User: A tryptophan sits on a strand in the site I want to bind, with a phenylalanine and several arginines nearby. The target is a transcription elongation factor GreA/GreB C-terminal domain-containing protein from Terriglobia.

Target sequence: MSFLDNLENNLKALESQEERDPEKIRRDQQRREEERNAALLRAPHLDALKDSEFTSNLLTECRTVGRAQRVLVRFTWIGENLRLDAGDKRMELTPTSEGIVAVYSVGGAEVRRAPVDVQADDPAALARAWLI

Starting minibinder, 93 residues: SLLAFIKDEGLTAEELIPGDYEDPDDPMVELQVELNEDGTGKIYLLANDGHIELERDFEIESEDGEFEFTEETIDKAIDKAVEFVKSVVEEAQ

How do they meet?

Expert: All structures and outcomes here are computed predictions, with no experimental measurement behind them. That tryptophan is the target's Trp77. The binder's first strand runs beside it, with Val33 and Leu35 forming backbone hydrogen bonds to the target. The binder's third helix meets target Arg74, Ile78, Arg83 and Arg90. This design is our first baseline, and any mutant that ranks higher replaces it.

User: What does Val33Asn + Leu35Val do to the binder?

Expert: Val33 rests against target Thr76, both residues pair with Trp77, and Leu35 also bonds to Gly79. The mutant ranks lower and has no reliable placement. Asparagine's weak preference for strands may contribute, but the two effects cannot be separated.

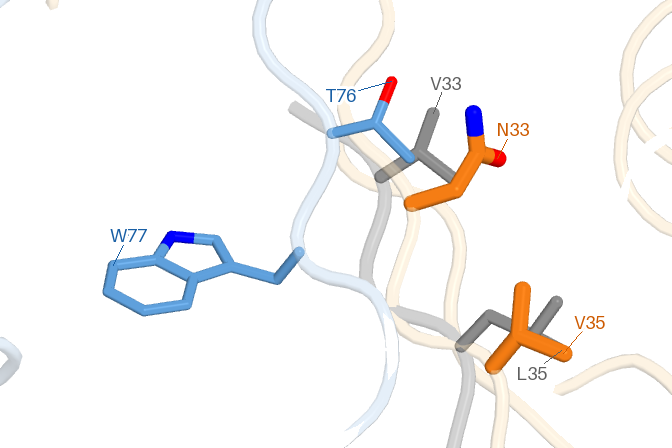
Val33Asn + Leu35Val near target Thr76 and Trp77, with old side chains gray, new ones orange and target residues blue. In every panel, a dashed line is a polar contact in that particular model; the text follows the consensus of the predictions, so the two can differ.

User: What about Ile74Tyr?

Expert: Binder Ile74, in the third helix, touches target Ile78. The ranking is about the same, so the baseline stays. Tyrosine keeps that contact, reaches target Thr76 and Arg83, and hydrogen-bonds to Arg74 and Asp85. Extra contacts alone do not make a better predicted binder.

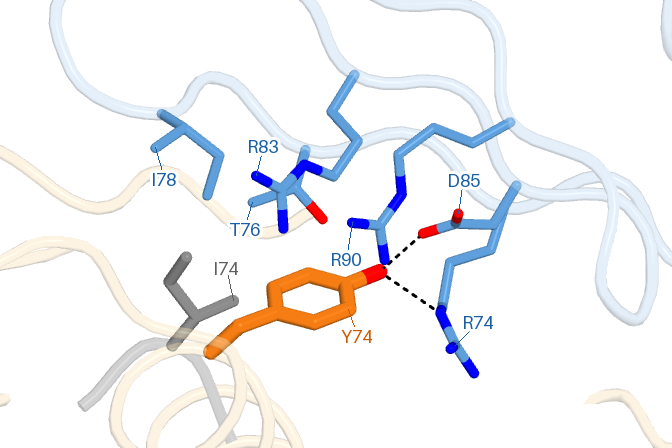
Ile74Tyr with target Arg74, Thr76, Ile78, Arg83 and Asp85.

User: And Pro27Val + Met28Gln?

Expert: Neither loop residue has a lasting contact with the target. This is a poorer predicted binder, and its position is uncertain. The contacts do not explain why; perhaps proline helps shape the loop leading into the first strand.

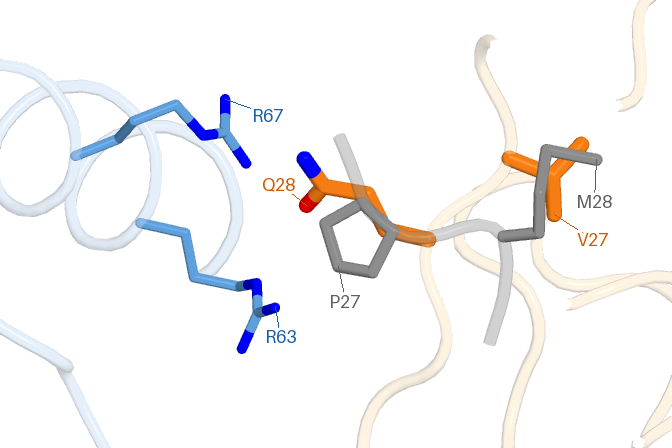
Pro27Val + Met28Gln overlaid on the baseline pose, near target Arg63 and Arg67.

User: How does Pro18Asn + Gln32Met fare?

Expert: Pro18, in the binder's second helix, touches target Leu72, and Gln32, on the first strand, lies against target Phe75. The pair ranks higher and becomes the baseline. Asn18 still meets Leu72, while Met32 settles against target Trp77. A flexible, nonpolar side chain plausibly suits that aromatic surface, though neither substitution is tested alone.

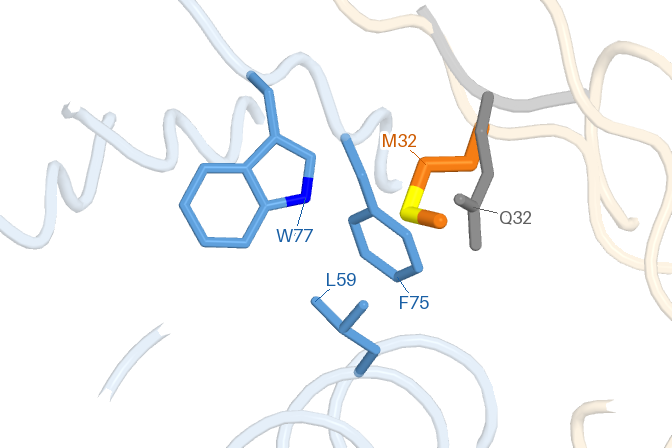
Gln32Met with target Leu59, Phe75 and Trp77.

User: What happens with Ile74Val?

Expert: This shortens the binder side chain facing target Ile78. The ranking hardly moves, and isoleucine stays. Valine holds the same contact, so with tyrosine also tolerated, the position seems undemanding about size.

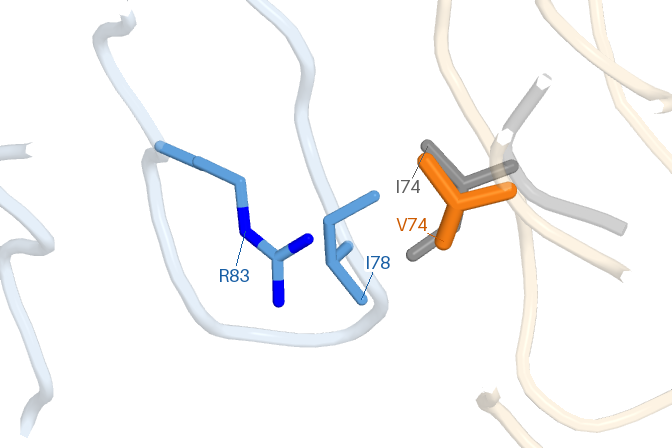
Ile74Val with target Ile78 and Arg83.

User: And Val33Ile?

Expert: Val33 contacts target Thr76 and pairs with Trp77. The mutant is level with the baseline and is not kept. Isoleucine preserves both interactions, probably because it is another beta-branched residue well suited to strands.

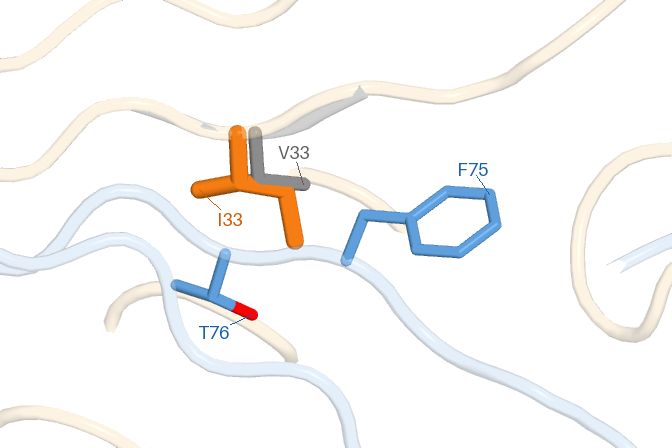
Val33Ile beside target Phe75 and Thr76.

User: What does Pro24Tyr do?

Expert: Pro24 sits in a binder loop and only grazes target Arg67. There is no real change in rank, so proline remains. Tyrosine makes the same faint contact, its ring apparently finding nothing more to engage.

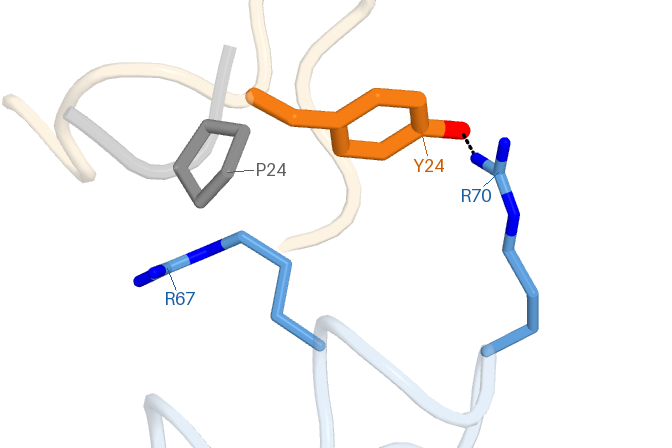
Pro24Tyr near target Arg67 and Arg70.

User: How about Glu71Trp?

Expert: In the baseline, Glu71 on the third helix forms a salt bridge with target Arg83. The mutant is a far poorer predicted binder, with no dependable bound arrangement. The likely cost is trading a negative charge for a bulky, neutral ring beside the target's arginines.

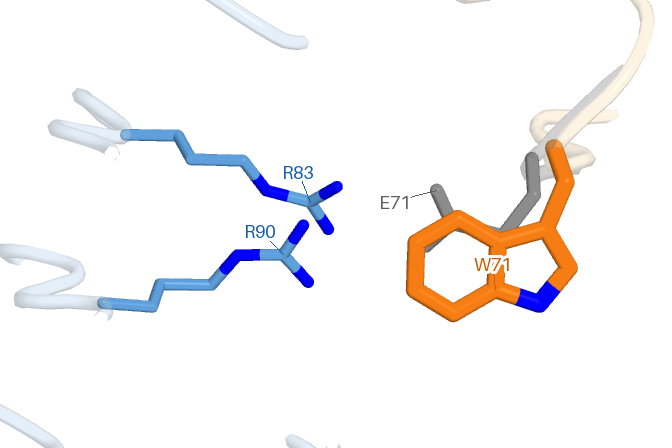
Glu71Trp overlaid on the baseline pose, with target Arg83 and Arg90.

User: And Val33Arg + Leu35His?

Expert: These binder residues supply the backbone bonds to target Trp77 and Gly79, with Val33 also against Thr76. The pair ranks far lower, and its placement is unresolved. Larger polar side chains may disturb the strand pairing, and arginine adds positive charge near an already positive site, but either substitution could be responsible.

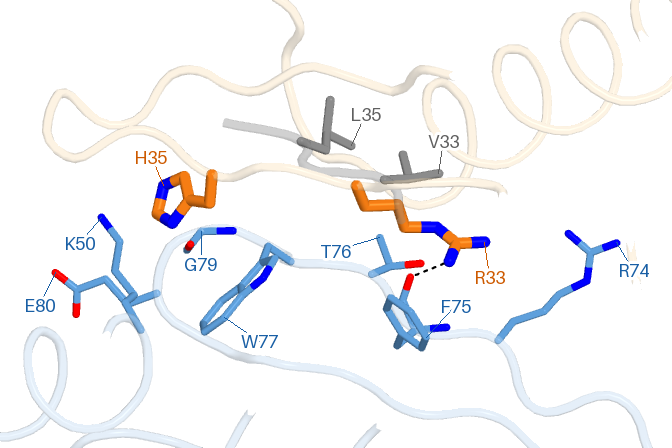
Val33Arg + Leu35His with target Arg74, Phe75, Thr76, Trp77 and Gly79.

User: What about Leu35Phe alone?

Expert: Leu35 bonds through its backbone to target Trp77 and Gly79. Phenylalanine makes a poorer predicted binder. Both bonds survive, so the contacts leave this unexplained; the ring may simply fit the local space less well than leucine.

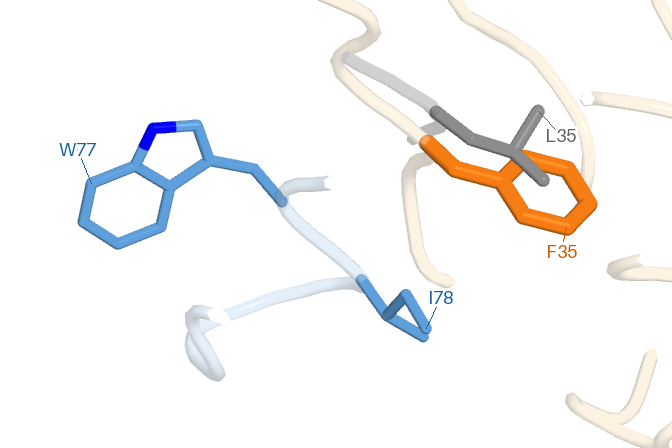
Leu35Phe beside target Trp77 and Ile78.

User: How does Leu35Ala + Glu71Asp compare?

Expert: Leu35 pairs with target Trp77 and Gly79, and Glu71 bridges to target Arg83. Shortening both ranks far lower and leaves no trustworthy pose. Aspartate keeps the charge but may lack the reach, while alanine removes nonpolar bulk that may support the strand. Their shares of the loss are unknown.

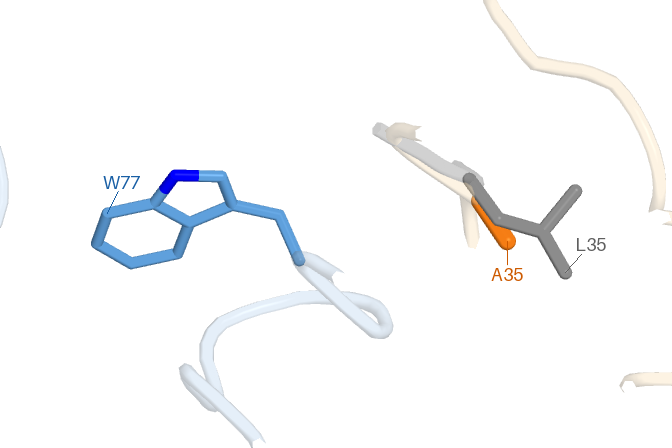
Leu35Ala beside target Trp77.

User: What comes of Tyr21Asp + Glu30Ile?

Expert: Loop residue Tyr21 brushes target Arg67, and Glu30, on the first strand, now lies against target Arg63. This is a better predicted binder, and both substitutions carry forward. Ile30 nestles against target Leu59 and Phe75, while Asp21 lightly contacts target Arg70. Nearby, binder Val29 gains a backbone hydrogen bond to Arg63, Met32 reaches Leu59, and Val33 pairs with the backbone of Phe75. A nonpolar, strand-favoring residue plausibly seats the strand more closely, although Asp21 may also contribute.

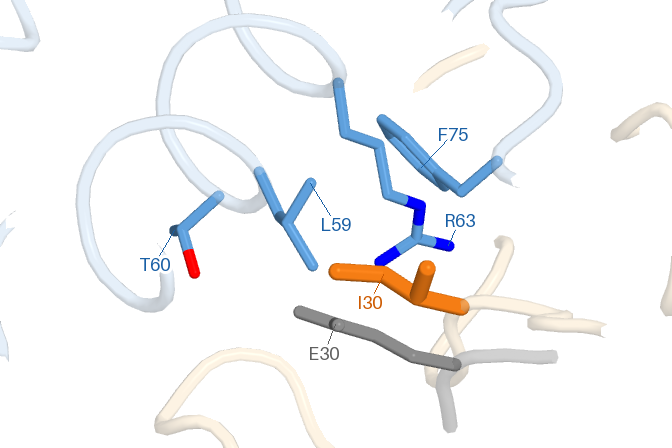
Glu30Ile with target Leu59, Thr60, Arg63 and Phe75.

User: And Asp21Trp + Phe69Glu?

Expert: Asp21 skims target Arg70, while Phe69, in the loop before the binder's third helix, covers target Ile78 and Gly79. The mutant ranks far lower and cannot be placed with confidence. Putting a charge against that nonpolar patch is a plausible cause, but the tryptophan cannot be excluded.

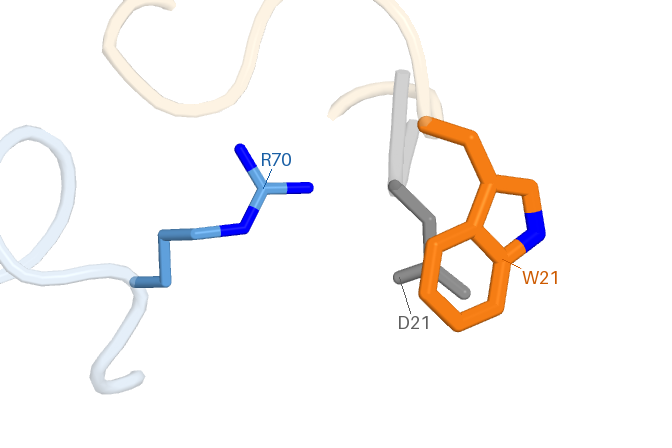
Asp21Trp overlaid on the baseline pose, near target Arg70.

User: What does Ile30Gln do?

Expert: Ile30 sits against target Leu59 and Phe75. With glutamine, the design is a far poorer predicted binder. Gln30 only brushes target Arg63, and the binder loses the Val29 bond to Arg63 and the Met32 and Val33 contacts with Phe75. A new salt bridge from Asp21 to target Arg67 does not compensate. This substitution isolates position 30 and suggests that its nonpolar packing steadies the neighboring stretch of strand.

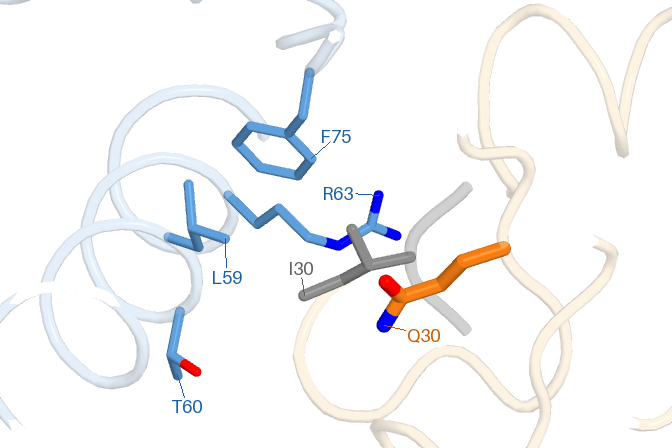
Ile30Gln with target Leu59, Thr60, Arg63 and Phe75.

User: How about Ile78Trp?

Expert: The binder's own Ile78, in the third helix, leans on target Arg74. The mutant ranks far higher and becomes the baseline. Trp78 keeps that contact and adds a hydrogen bond to target Thr76, although Met32 loses touch with target Leu59. The indole probably helps in two ways, offering a broad face to the arginine and a hydrogen-bond donor that isoleucine's side chain lacks.

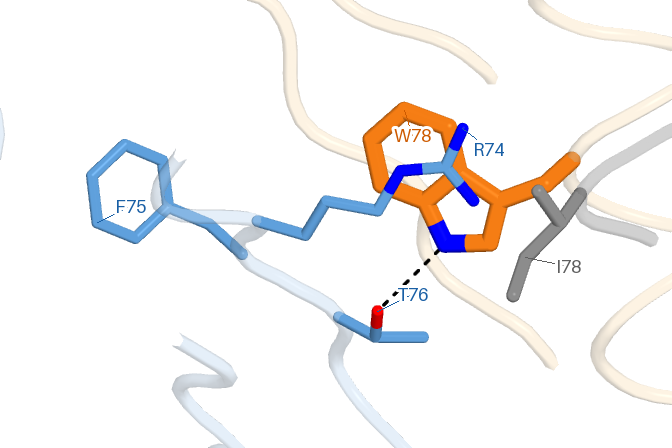
Ile78Trp with target Arg74, Phe75 and Thr76.

User: And Leu35Pro + Phe69Lys?

Expert: Leu35 bonds to target Trp77 and Gly79, and Phe69 lies over target Ile78 and Gly79. The result is a poorer predicted binder. Pro35 touches target Thr76 and Ile78 but loses the backbone bonds, consistent with proline having no amide hydrogen. Lys69 scarcely reaches the patch phenylalanine covers, and binder Met28 leaves target Arg67. These losses apparently outweigh a new salt bridge from Asp75 to target Arg74 and a contact from Trp78 to target Phe75.

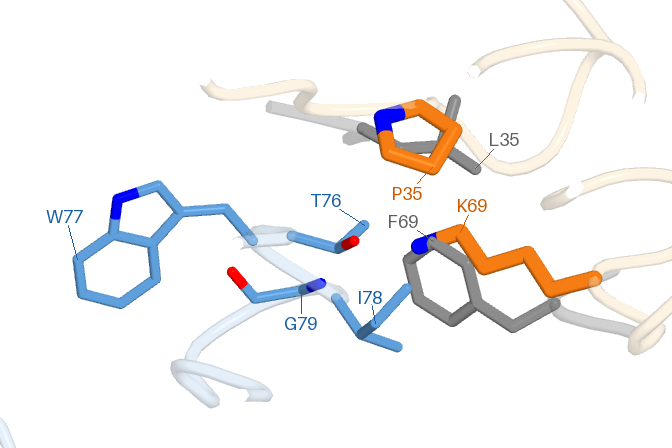
Leu35Pro + Phe69Lys with target Thr76, Trp77, Ile78 and Gly79.

User: What happens with Ile17Glu + Asp26Ala?

Expert: Ile17, in the second helix, has a glancing contact with target Leu72, as loop residue Asp26 does with target Arg67. The rank is essentially unchanged, and neither is kept. Glu17 touches Leu72, forms a salt bridge with target Arg74 and makes a backbone hydrogen bond with target Arg63, while Ala26 has no persistent partner. The cost of taking charged groups out of water may offset the gains.

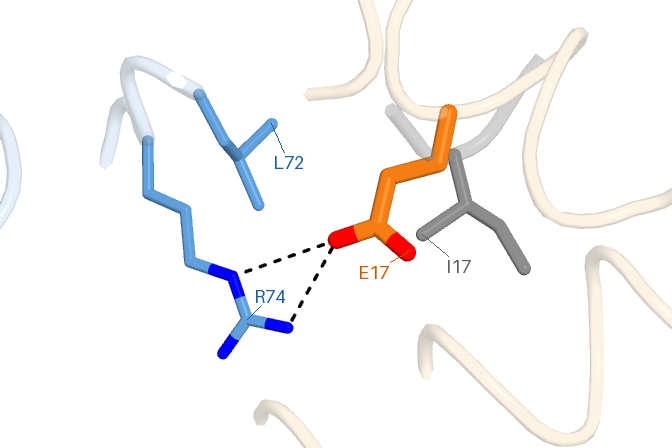
Ile17Glu with target Leu72 and Arg74.

User: What about Pro24Ala + Asn48Glu?

Expert: These binder loop residues just reach target Arg67 and Thr60, respectively. The mutant ranks alongside the baseline, which stays. Ala24 remains marginal, and Glu48 gains a backbone hydrogen bond with Thr60, perhaps too peripheral to matter. Binder Met28 also loses its contact with Arg67.

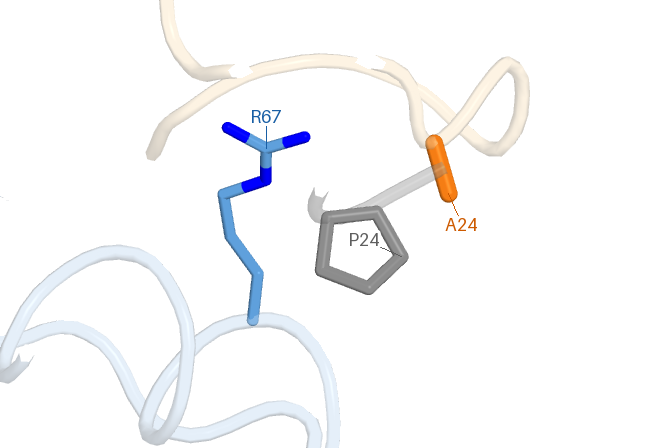
Pro24Ala near target Arg67, with the baseline binder overlaid on the mutant's pose.

User: And Met28Gly + Leu31Met?

Expert: Loop residue Met28 lies along target Arg63 and Arg67, and Leu31, on the first strand, grazes target Arg63 and Phe75. The ranking is about the same, so the baseline holds. Gly28 keeps only slight contact with Arg63, and Met31 with Phe75. Binder Pro27 gains a backbone hydrogen bond to Arg63, which may make up for the lost packing.

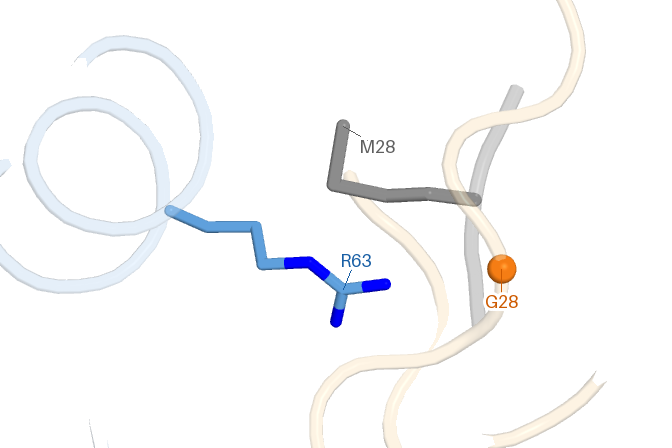
Met28Gly near target Arg63, with the baseline binder overlaid on the mutant's pose.

User: Which design is best overall?

Expert: The one carrying Pro18Asn + Tyr21Asp + Glu30Ile + Gln32Met + Ile78Trp. It is a far better predicted binder than the start, with a confidently modelled interface.

Its sequence: SLLAFIKDEGLTAEELINGDDEDPDDPMVILMVELNEDGTGKIYLLANDGHIELERDFEIESEDGEFEFTEETIDKAWDKAVEFVKSVVEEAQ

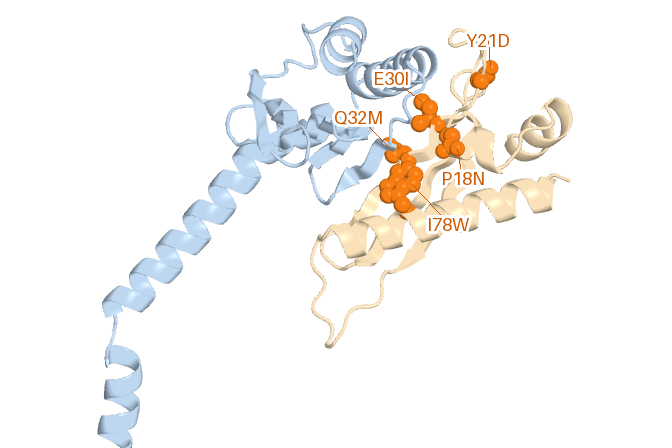
The whole complex, with the target pale blue, the binder pale orange and side chains that differ from the start as orange spheres.

User: So what does this target want from a binder?

Expert: The predictions favor a binder strand whose backbone pairs with target Phe75, Trp77 and Gly79. Along it, they favor nonpolar isoleucine at position 30 against target Leu59 and Phe75, valine or isoleucine at 33, and leucine at 35. Methionine at 32 fits against the target's aromatic rings, though its benefit is seen only in a pair.

Beyond the strand, they favor tryptophan at binder position 78 against target Arg74 and Thr76, glutamate at 71 facing target Arg83 and Arg90, and probably phenylalanine at 69 over target Ile78. Binder positions 24 and 74 tolerate the changes tried, and extra polar contacts at the rim bring little.

The clearest things to avoid are glutamine at 30, tryptophan at 71 and phenylalanine at 35. Every other mutant replacing Leu35 also ranks lower, as do those with polar or charged residues at 33 or 69, though that evidence comes from paired substitutions.